# Fitting a minibinder to a DUF3658 protein

A methionine sits just past the end of a helix in the DUF3658 domain-containing protein from Pseudomonadota, offering a flexible, greasy side chain beside a run of charged residues. This protein is our target, and the starting design is an 89-residue minibinder.

Target sequence: MDEDELPDPDPTPEQMRAFQALSPADIAEMDRRLLSHASTRFRKVAYVVGMSMMEKDDRFKGIFDIFFARRVAELVKAGRLESQGDLRRMRYSEVRLPEK

Starting binder: MRVLLILKRKSDGRILNVVVERDEDGNDTVLLAYAFDKNGTPNKVTPEEAEKMIREGEYELLAELPYPEGRPLDDRVANLFKVMRAAFQ

Modelled complex:
Amino acid sequence: MDEDELPDPDPTPEQMRAFQALSPADIAEMDRRLLSHASTRFRKVAYVVGMSMMEKDDRFKGIFDIFFARRVAELVKAGRLESQGDLRRMRYSEVRLPEK
Amino acid sequence: MRVLLILKRKSDGRILNVVVERDEDGNDTVLLAYAFDKNGTPNKVTPEEAEKMIREGEYELLAELPYPEGRPLDDRVANLFKVMRAAFQ
């Protein structure tokens, strides 16, 4: 089966435990990173997530991509990002900063 | 210093993600590599096989990114590499 055609997989129990250990400050930092890699032009969610995961420090070492993608969806719900495409598939969705 | 190279084979478009150690003379030594099949599944390849693939194939460089020294060089990076392939292809 072509992995690109499947929705992003659900986290394992181990992945959930690592995410659940994050503090509110960690969540705010995830959001800051995601917003910092967005612009007013649409960019792939996978790009924004990948660049956020590639930042220098080890702060989110055990935190899988699905959690960053879920924060993207939360930022869209909050109006901090605009989206197009299917946010359950980070390769086939895009986000941008609102212009105002 | 370590660098992540995201390479696309011109003949079939398949992605090869490679972490290299770049010395002061600009010579790259492969430390870790994942080749993606046509379905997007990452498969670890040895550094020696990756060097052979790069030497014998024609690859387009899609991205060259710093690879932080504290980041793993083992199978735990497969998720990150899947995301990085998705980001640039």

That methionine is the target's Met54. The binder's second helix lies against it and reaches across to target Tyr47 and Asp65, while a binder loop meets the target's acidic N-terminus. All structures and binding effects here come from computation rather than experiment. Each mutant is built from, and compared with, the best design so far, called the template.

## The rim of the interface

What happens with p.Thr41Asp in the binder's fourth strand and p.Tyr67Leu in a loop? Predicted binding is sharply reduced. In the template, Thr41 only grazes target Glu3, and Tyr67 grazes target Met54. The mutant cannot be placed reliably. Repulsion between aspartate and Glu3 is plausible, but so is a cost from losing the aromatic ring.

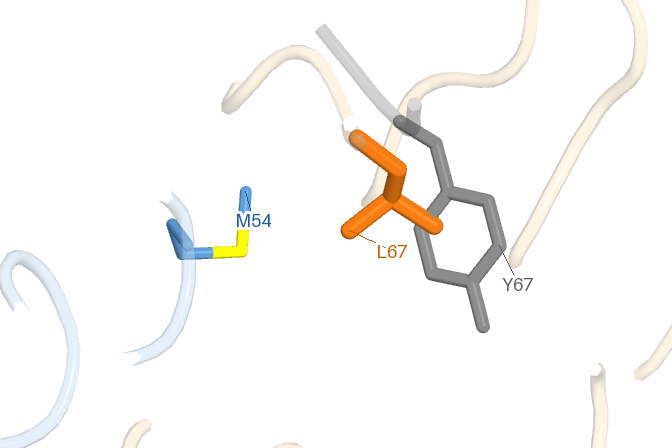
The p.Tyr67Leu replacement, with the old side chain in gray, the new one in orange and target Met54 in blue. Dashes in these pictures mark polar contacts in a single prediction; the text goes by what most predictions agree on, which may be fewer bonds.

How does p.Tyr67Gln fare alone? It is predicted to be strongly deleterious, with no dependable binding arrangement. Tyrosine's light contact with target Met54 hardly explains so large an effect; perhaps the ring also supports the binder's own loop.

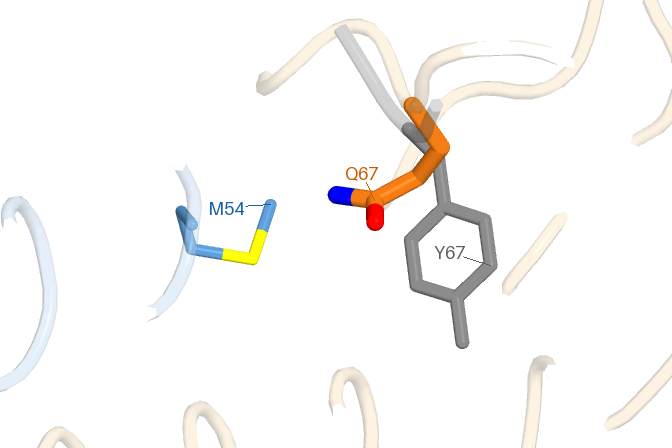
The p.Tyr67Gln mutant laid onto the template's pose, beside target Met54.

## The second helix and its neighbors

What do p.Lys82Glu and p.Ala86Val do in the second helix? Together they are expected to hurt. Position 82 trades faint contacts with target Glu3 and Asp65 for one with Arg91. Val86, like alanine, makes a backbone hydrogen bond to target Lys44 and rests against Arg91. Elsewhere, binder Asn39 releases target Asp2 and Glu3, and binder Val83 leaves Val49. Added negative charge may repel the acidic N-terminus, though neither replacement is tested alone.

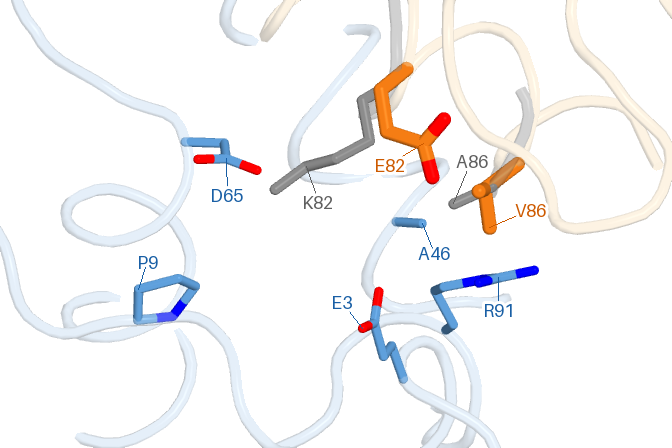
The p.Lys82Glu and p.Ala86Val replacements among target Glu3, Ala46, Asp65 and Arg91.

And p.Arg85Asn, in the same helix? This mutant is far inferior by the score. Arg85 forms a salt bridge with target Asp4, despite lying near the positive Arg91, whereas asparagine finds no lasting partner. Binder Asn39 also loses target Asp2 and Glu3, and binder Leu65 loses Met51. The bridge may help hold the target's N-terminus in place.

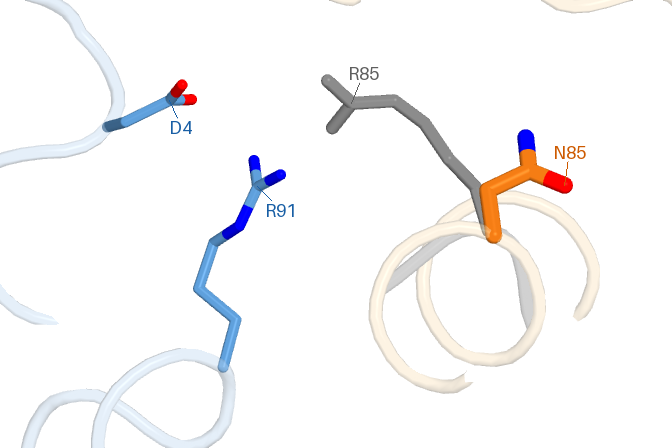
The p.Arg85Asn replacement with target Asp4 and Arg91.

What about p.Gly40Asn in the fourth strand, with p.Phe88Lys at the helix's end? The pair is expected to hurt badly. Gly40 brushes target Glu3 and Asp4, and Phe88 leans on target Tyr47, but the mutant has no trustworthy placement. Losing either the aromatic pairing or glycine's backbone freedom could be responsible.

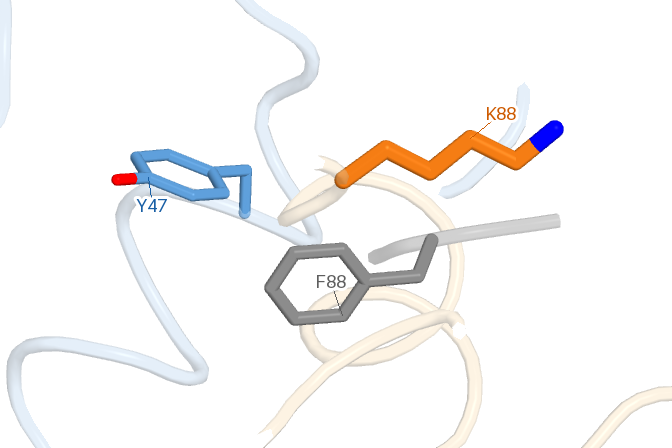
The p.Phe88Lys replacement near target Tyr47, with the mutant laid onto the template's pose.

## The loop facing target Met53 to Glu55

What follows from p.Thr41Gln in the fourth strand and p.Arg71Phe in the loop before the second helix? Predicted binding is improved, and this mutant becomes the template. Gln41 hydrogen bonds to target Glu3, which the shorter threonine scarcely reaches. Phe71 gives up arginine's hydrogen bonds to the backbone of target Met53 and Glu55, and lies against Met53, Met54 and Asp57.

Binder Leu65, Tyr67 and Pro68 also close around target Met54, although binder Met84 leaves it and Asn39 loses target Asp2. The gain could come from either replacement or both.

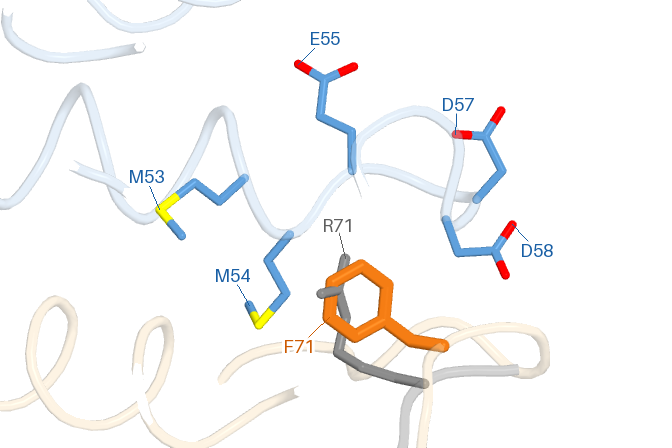
The p.Arg71Phe replacement with target Met53, Met54, Glu55 and Asp57.

How does p.Phe71Gln compare at that same loop position? It is superior by the score, so the template now carries Gln41 and Gln71. Glutamine gives up the ring's packing against target Met53 and Asp57, keeps Met54, and restores the hydrogen bonds to the Met53 and Glu55 backbone. Binder Leu80 loses target Gly50. An amide probably suits these exposed backbone groups better than a nonpolar ring does.

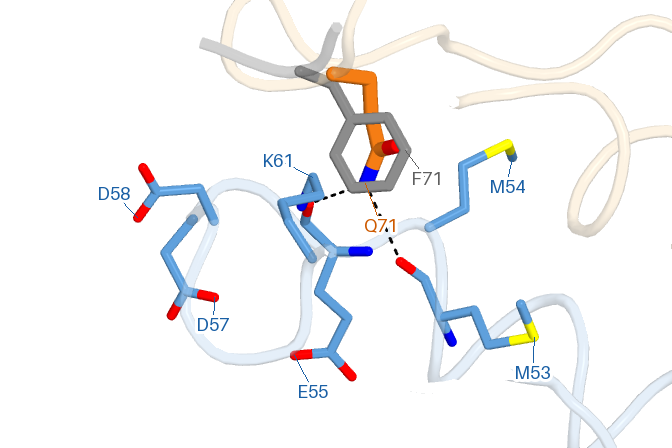
The p.Phe71Gln replacement with target Met53, Met54, Glu55, Asp57 and Lys61.

## The helix face toward target Ala46, Tyr47 and Asp65

What is the effect of p.Asn39Arg in a loop and p.Ala87Tyr in the second helix? The combination is predicted to be highly deleterious. Template Asn39 bonds backbone to backbone with target Glu3, and Ala87 nestles against target Ala46 and Tyr47. The mutant's position is too uncertain to read. Tyrosine may be too bulky here, though arginine could contribute.

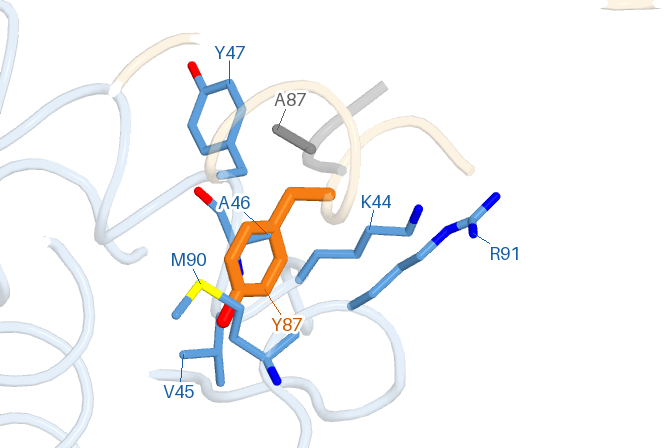
The p.Ala87Tyr replacement laid onto the template's pose, among target Lys44, Ala46, Tyr47 and Met90.

What does p.Val83Ile do, one helical turn earlier? Predicted binding is greatly reduced. Isoleucine retains valine's contacts with target Ala46, Asp65 and Met90 but loses Val49. Binder Tyr67 and Gln71 both come off target Met54 as binder Met84 regains it, and Gln71 loses its bond to Glu55. One extra carbon may be enough to shift how the binder sits.

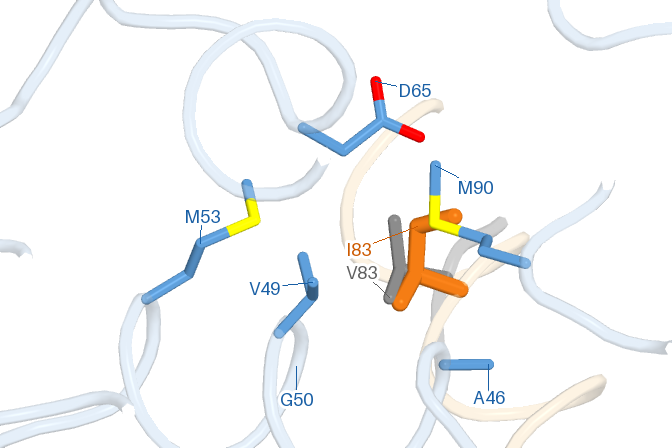
The p.Val83Ile replacement among target Ala46, Val49, Asp65 and Met90.

And p.Ala87Val by itself? It is expected to hurt severely, and no reliable complex emerges. Alanine's methyl group fits against target Ala46 and Tyr47, where a branched side chain probably lacks room. Valine is also less suited to a helix.

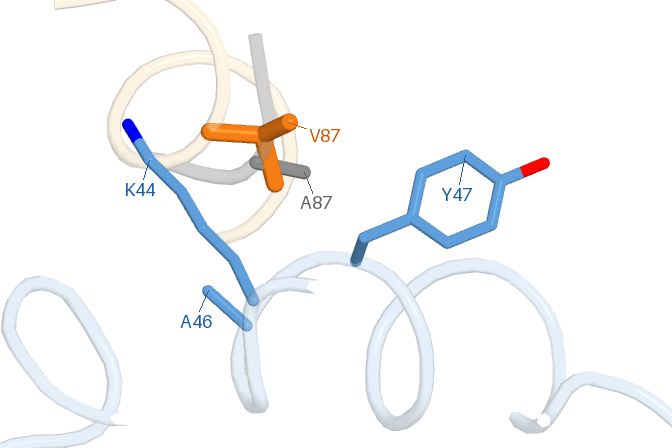
The p.Ala87Val replacement with target Lys44, Ala46 and Tyr47.

How do the helix replacements p.Asn79Arg and p.Phe88Val fare? By the score, the mutant is far inferior. Asn79 lies against target Phe64 and Asp65, hydrogen bonding to both the backbone and side chain of Asp65, while Phe88 meets target Tyr47. The new contacts cannot be established. Arginine may be too long to reproduce those bonds, or valine too short to replace the ring.

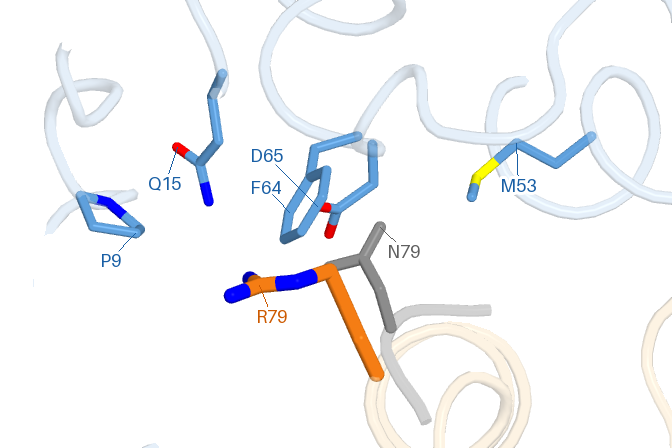
The p.Asn79Arg replacement with target Met53, Phe64 and Asp65.

## The binder's Pro68 loop and the helix alongside

What comes of the loop replacements p.Asn39Gly and p.Pro68Val? Predicted binding is reduced. Gly39 keeps the backbone bond to target Glu3, which needs no side chain. Pro68 spans target Met54, Glu55 and Lys56, but valine holds only Lys56. Binder Tyr67 also leaves Met54, while Met84 gains it. This suggests that proline's rigid ring organizes the loop, although glycine's share is unknown.

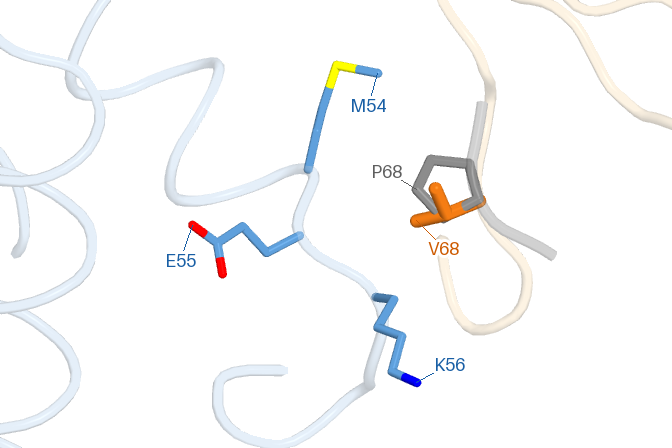
The p.Pro68Val replacement with target Met54, Glu55 and Lys56.

What if loop and helix both receive glycine, through p.Pro68Gly and p.Ala87Gly? The result is predicted to be strongly deleterious. Gly68 retains only a trace of contact with target Lys56, and Gly87 merely skims target Lys44, Ala46 and Tyr47. Binder Asn79 and Val83 lose packing against target Asp65 and Met90, respectively, although new contacts form at target Met51 and Met54. Both replacements remove nonpolar surface and add flexibility, so either may be costly.

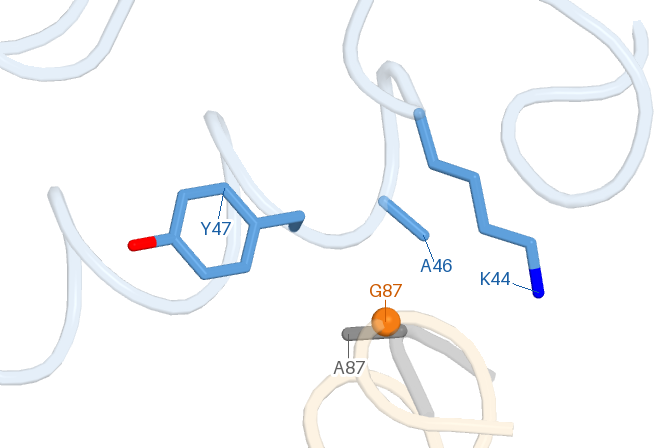
The p.Ala87Gly replacement with target Lys44, Ala46 and Tyr47.

Where does p.Ala87Gln leave the design? Far inferior by the score. The binder adopts a different pose, in which glutamine just brushes target Lys44 and Arg91 instead of sitting against Ala46 and Tyr47. As with valine, the likely problem is too little space.

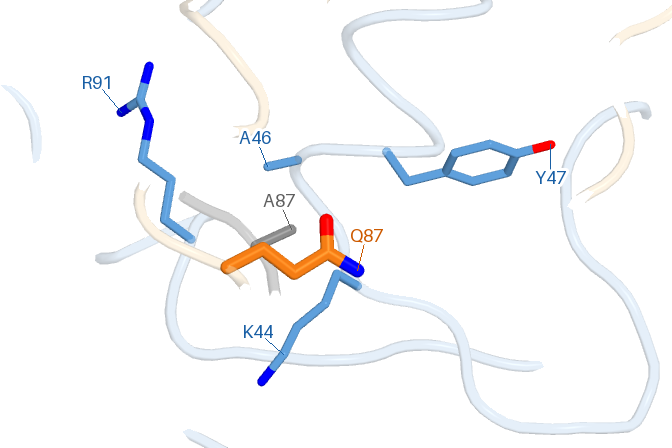
The p.Ala87Gln replacement with target Lys44, Ala46, Tyr47 and Arg91, the old binder laid onto the new pose.

What about p.Tyr67Asp, back in the loop? It is expected to hurt greatly, leaving the binder without a credible placement. In this template, Tyr67 rests on target Met54. Aromatic rings pair well with methionine's sulfur, and a short, charged aspartate is probably a poor substitute.

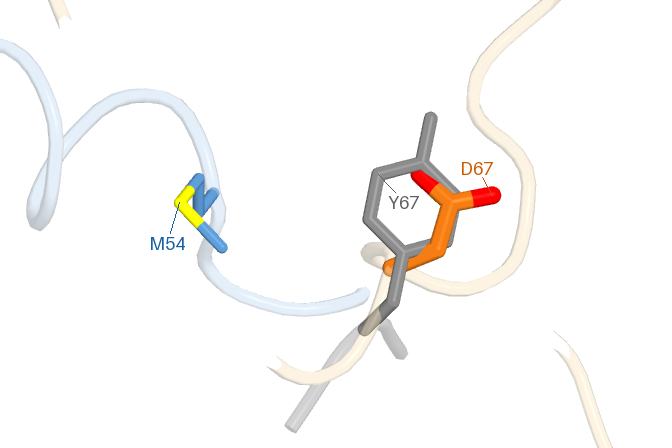
The p.Tyr67Asp replacement beside target Met54.

How does p.Gly40Ser in the fourth strand combine with p.Pro68Leu? The pair is predicted to be deleterious. Serine hydrogen bonds to target Asp2 and Asp4, where glycine has no stable partner. Leucine keeps target Glu55 and Lys56 but loses Met54, and binder Gln89 loses its backbone bond to target Arg91. Gains elsewhere include a salt bridge from binder Lys82 to target Asp65. Extra polar contacts evidently guarantee nothing, and the contacts alone leave the cause unclear.

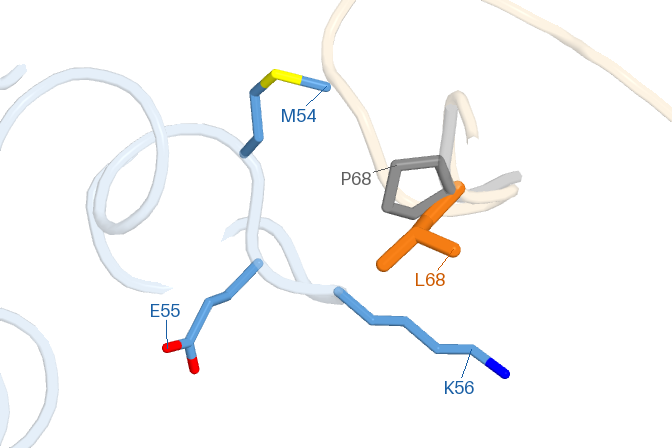
The p.Pro68Leu replacement with target Met54, Glu55 and Lys56.

What happens with p.Pro68Gln in the loop and p.Leu80Lys in the helix? Predicted binding is much reduced. Glutamine only skims the target residues that proline rests on. Lysine still lies against target Met53 and Met54, as leucine does, but brings a charge to a greasy surface. Binder Leu65 loses Met54, and Gln89 loses target Arg91. A looser loop and a partly buried charge are both plausible causes.

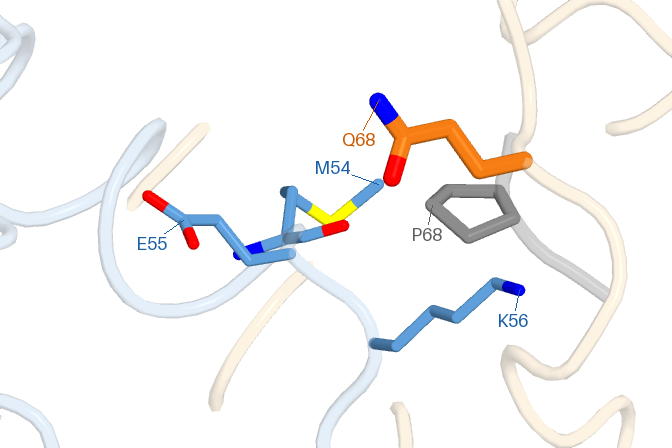
The p.Pro68Gln replacement with target Met54, Glu55 and Lys56.

## The whole interface

The best design carries p.Thr41Gln and p.Arg71Gln relative to the start. Its predicted binding is greatly improved, and its interface is modelled with confidence.

Final binder: MRVLLILKRKSDGRILNVVVERDEDGNDTVLLAYAFDKNGQPNKVTPEEAEKMIREGEYELLAELPYPEGQPLDDRVANLFKVMRAAFQ

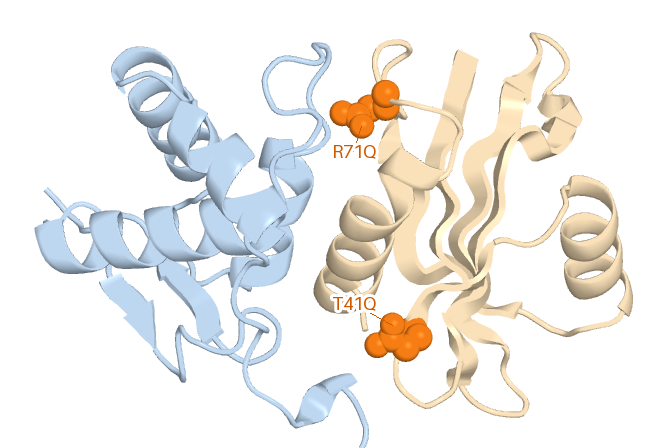
The final complex, with the target in pale blue, the binder in pale orange and the side chains that differ from the start as orange spheres.

The predictions favor a closely fitted binder helix, with alanine at 87 against target Ala46 and Tyr47, valine at 83 against Val49 and Met90, and arginine at 85 paired with Asp4. They also support keeping the hydrogen-bonding Asn79, nonpolar Leu80 and aromatic Phe88, although those binder residues change only in double mutants.

Around target Met54, they favor the binder's aromatic Tyr67, probably its rigid Pro68, and a glutamine at 71 that can bond to the target backbone. Glutamine at 41 reaches target Glu3, but its separate contribution is untested. The changes they discourage most clearly are extra bulk at 83 or 87, a polar substitute for the ring at 67, and loss of the salt bridge at 85.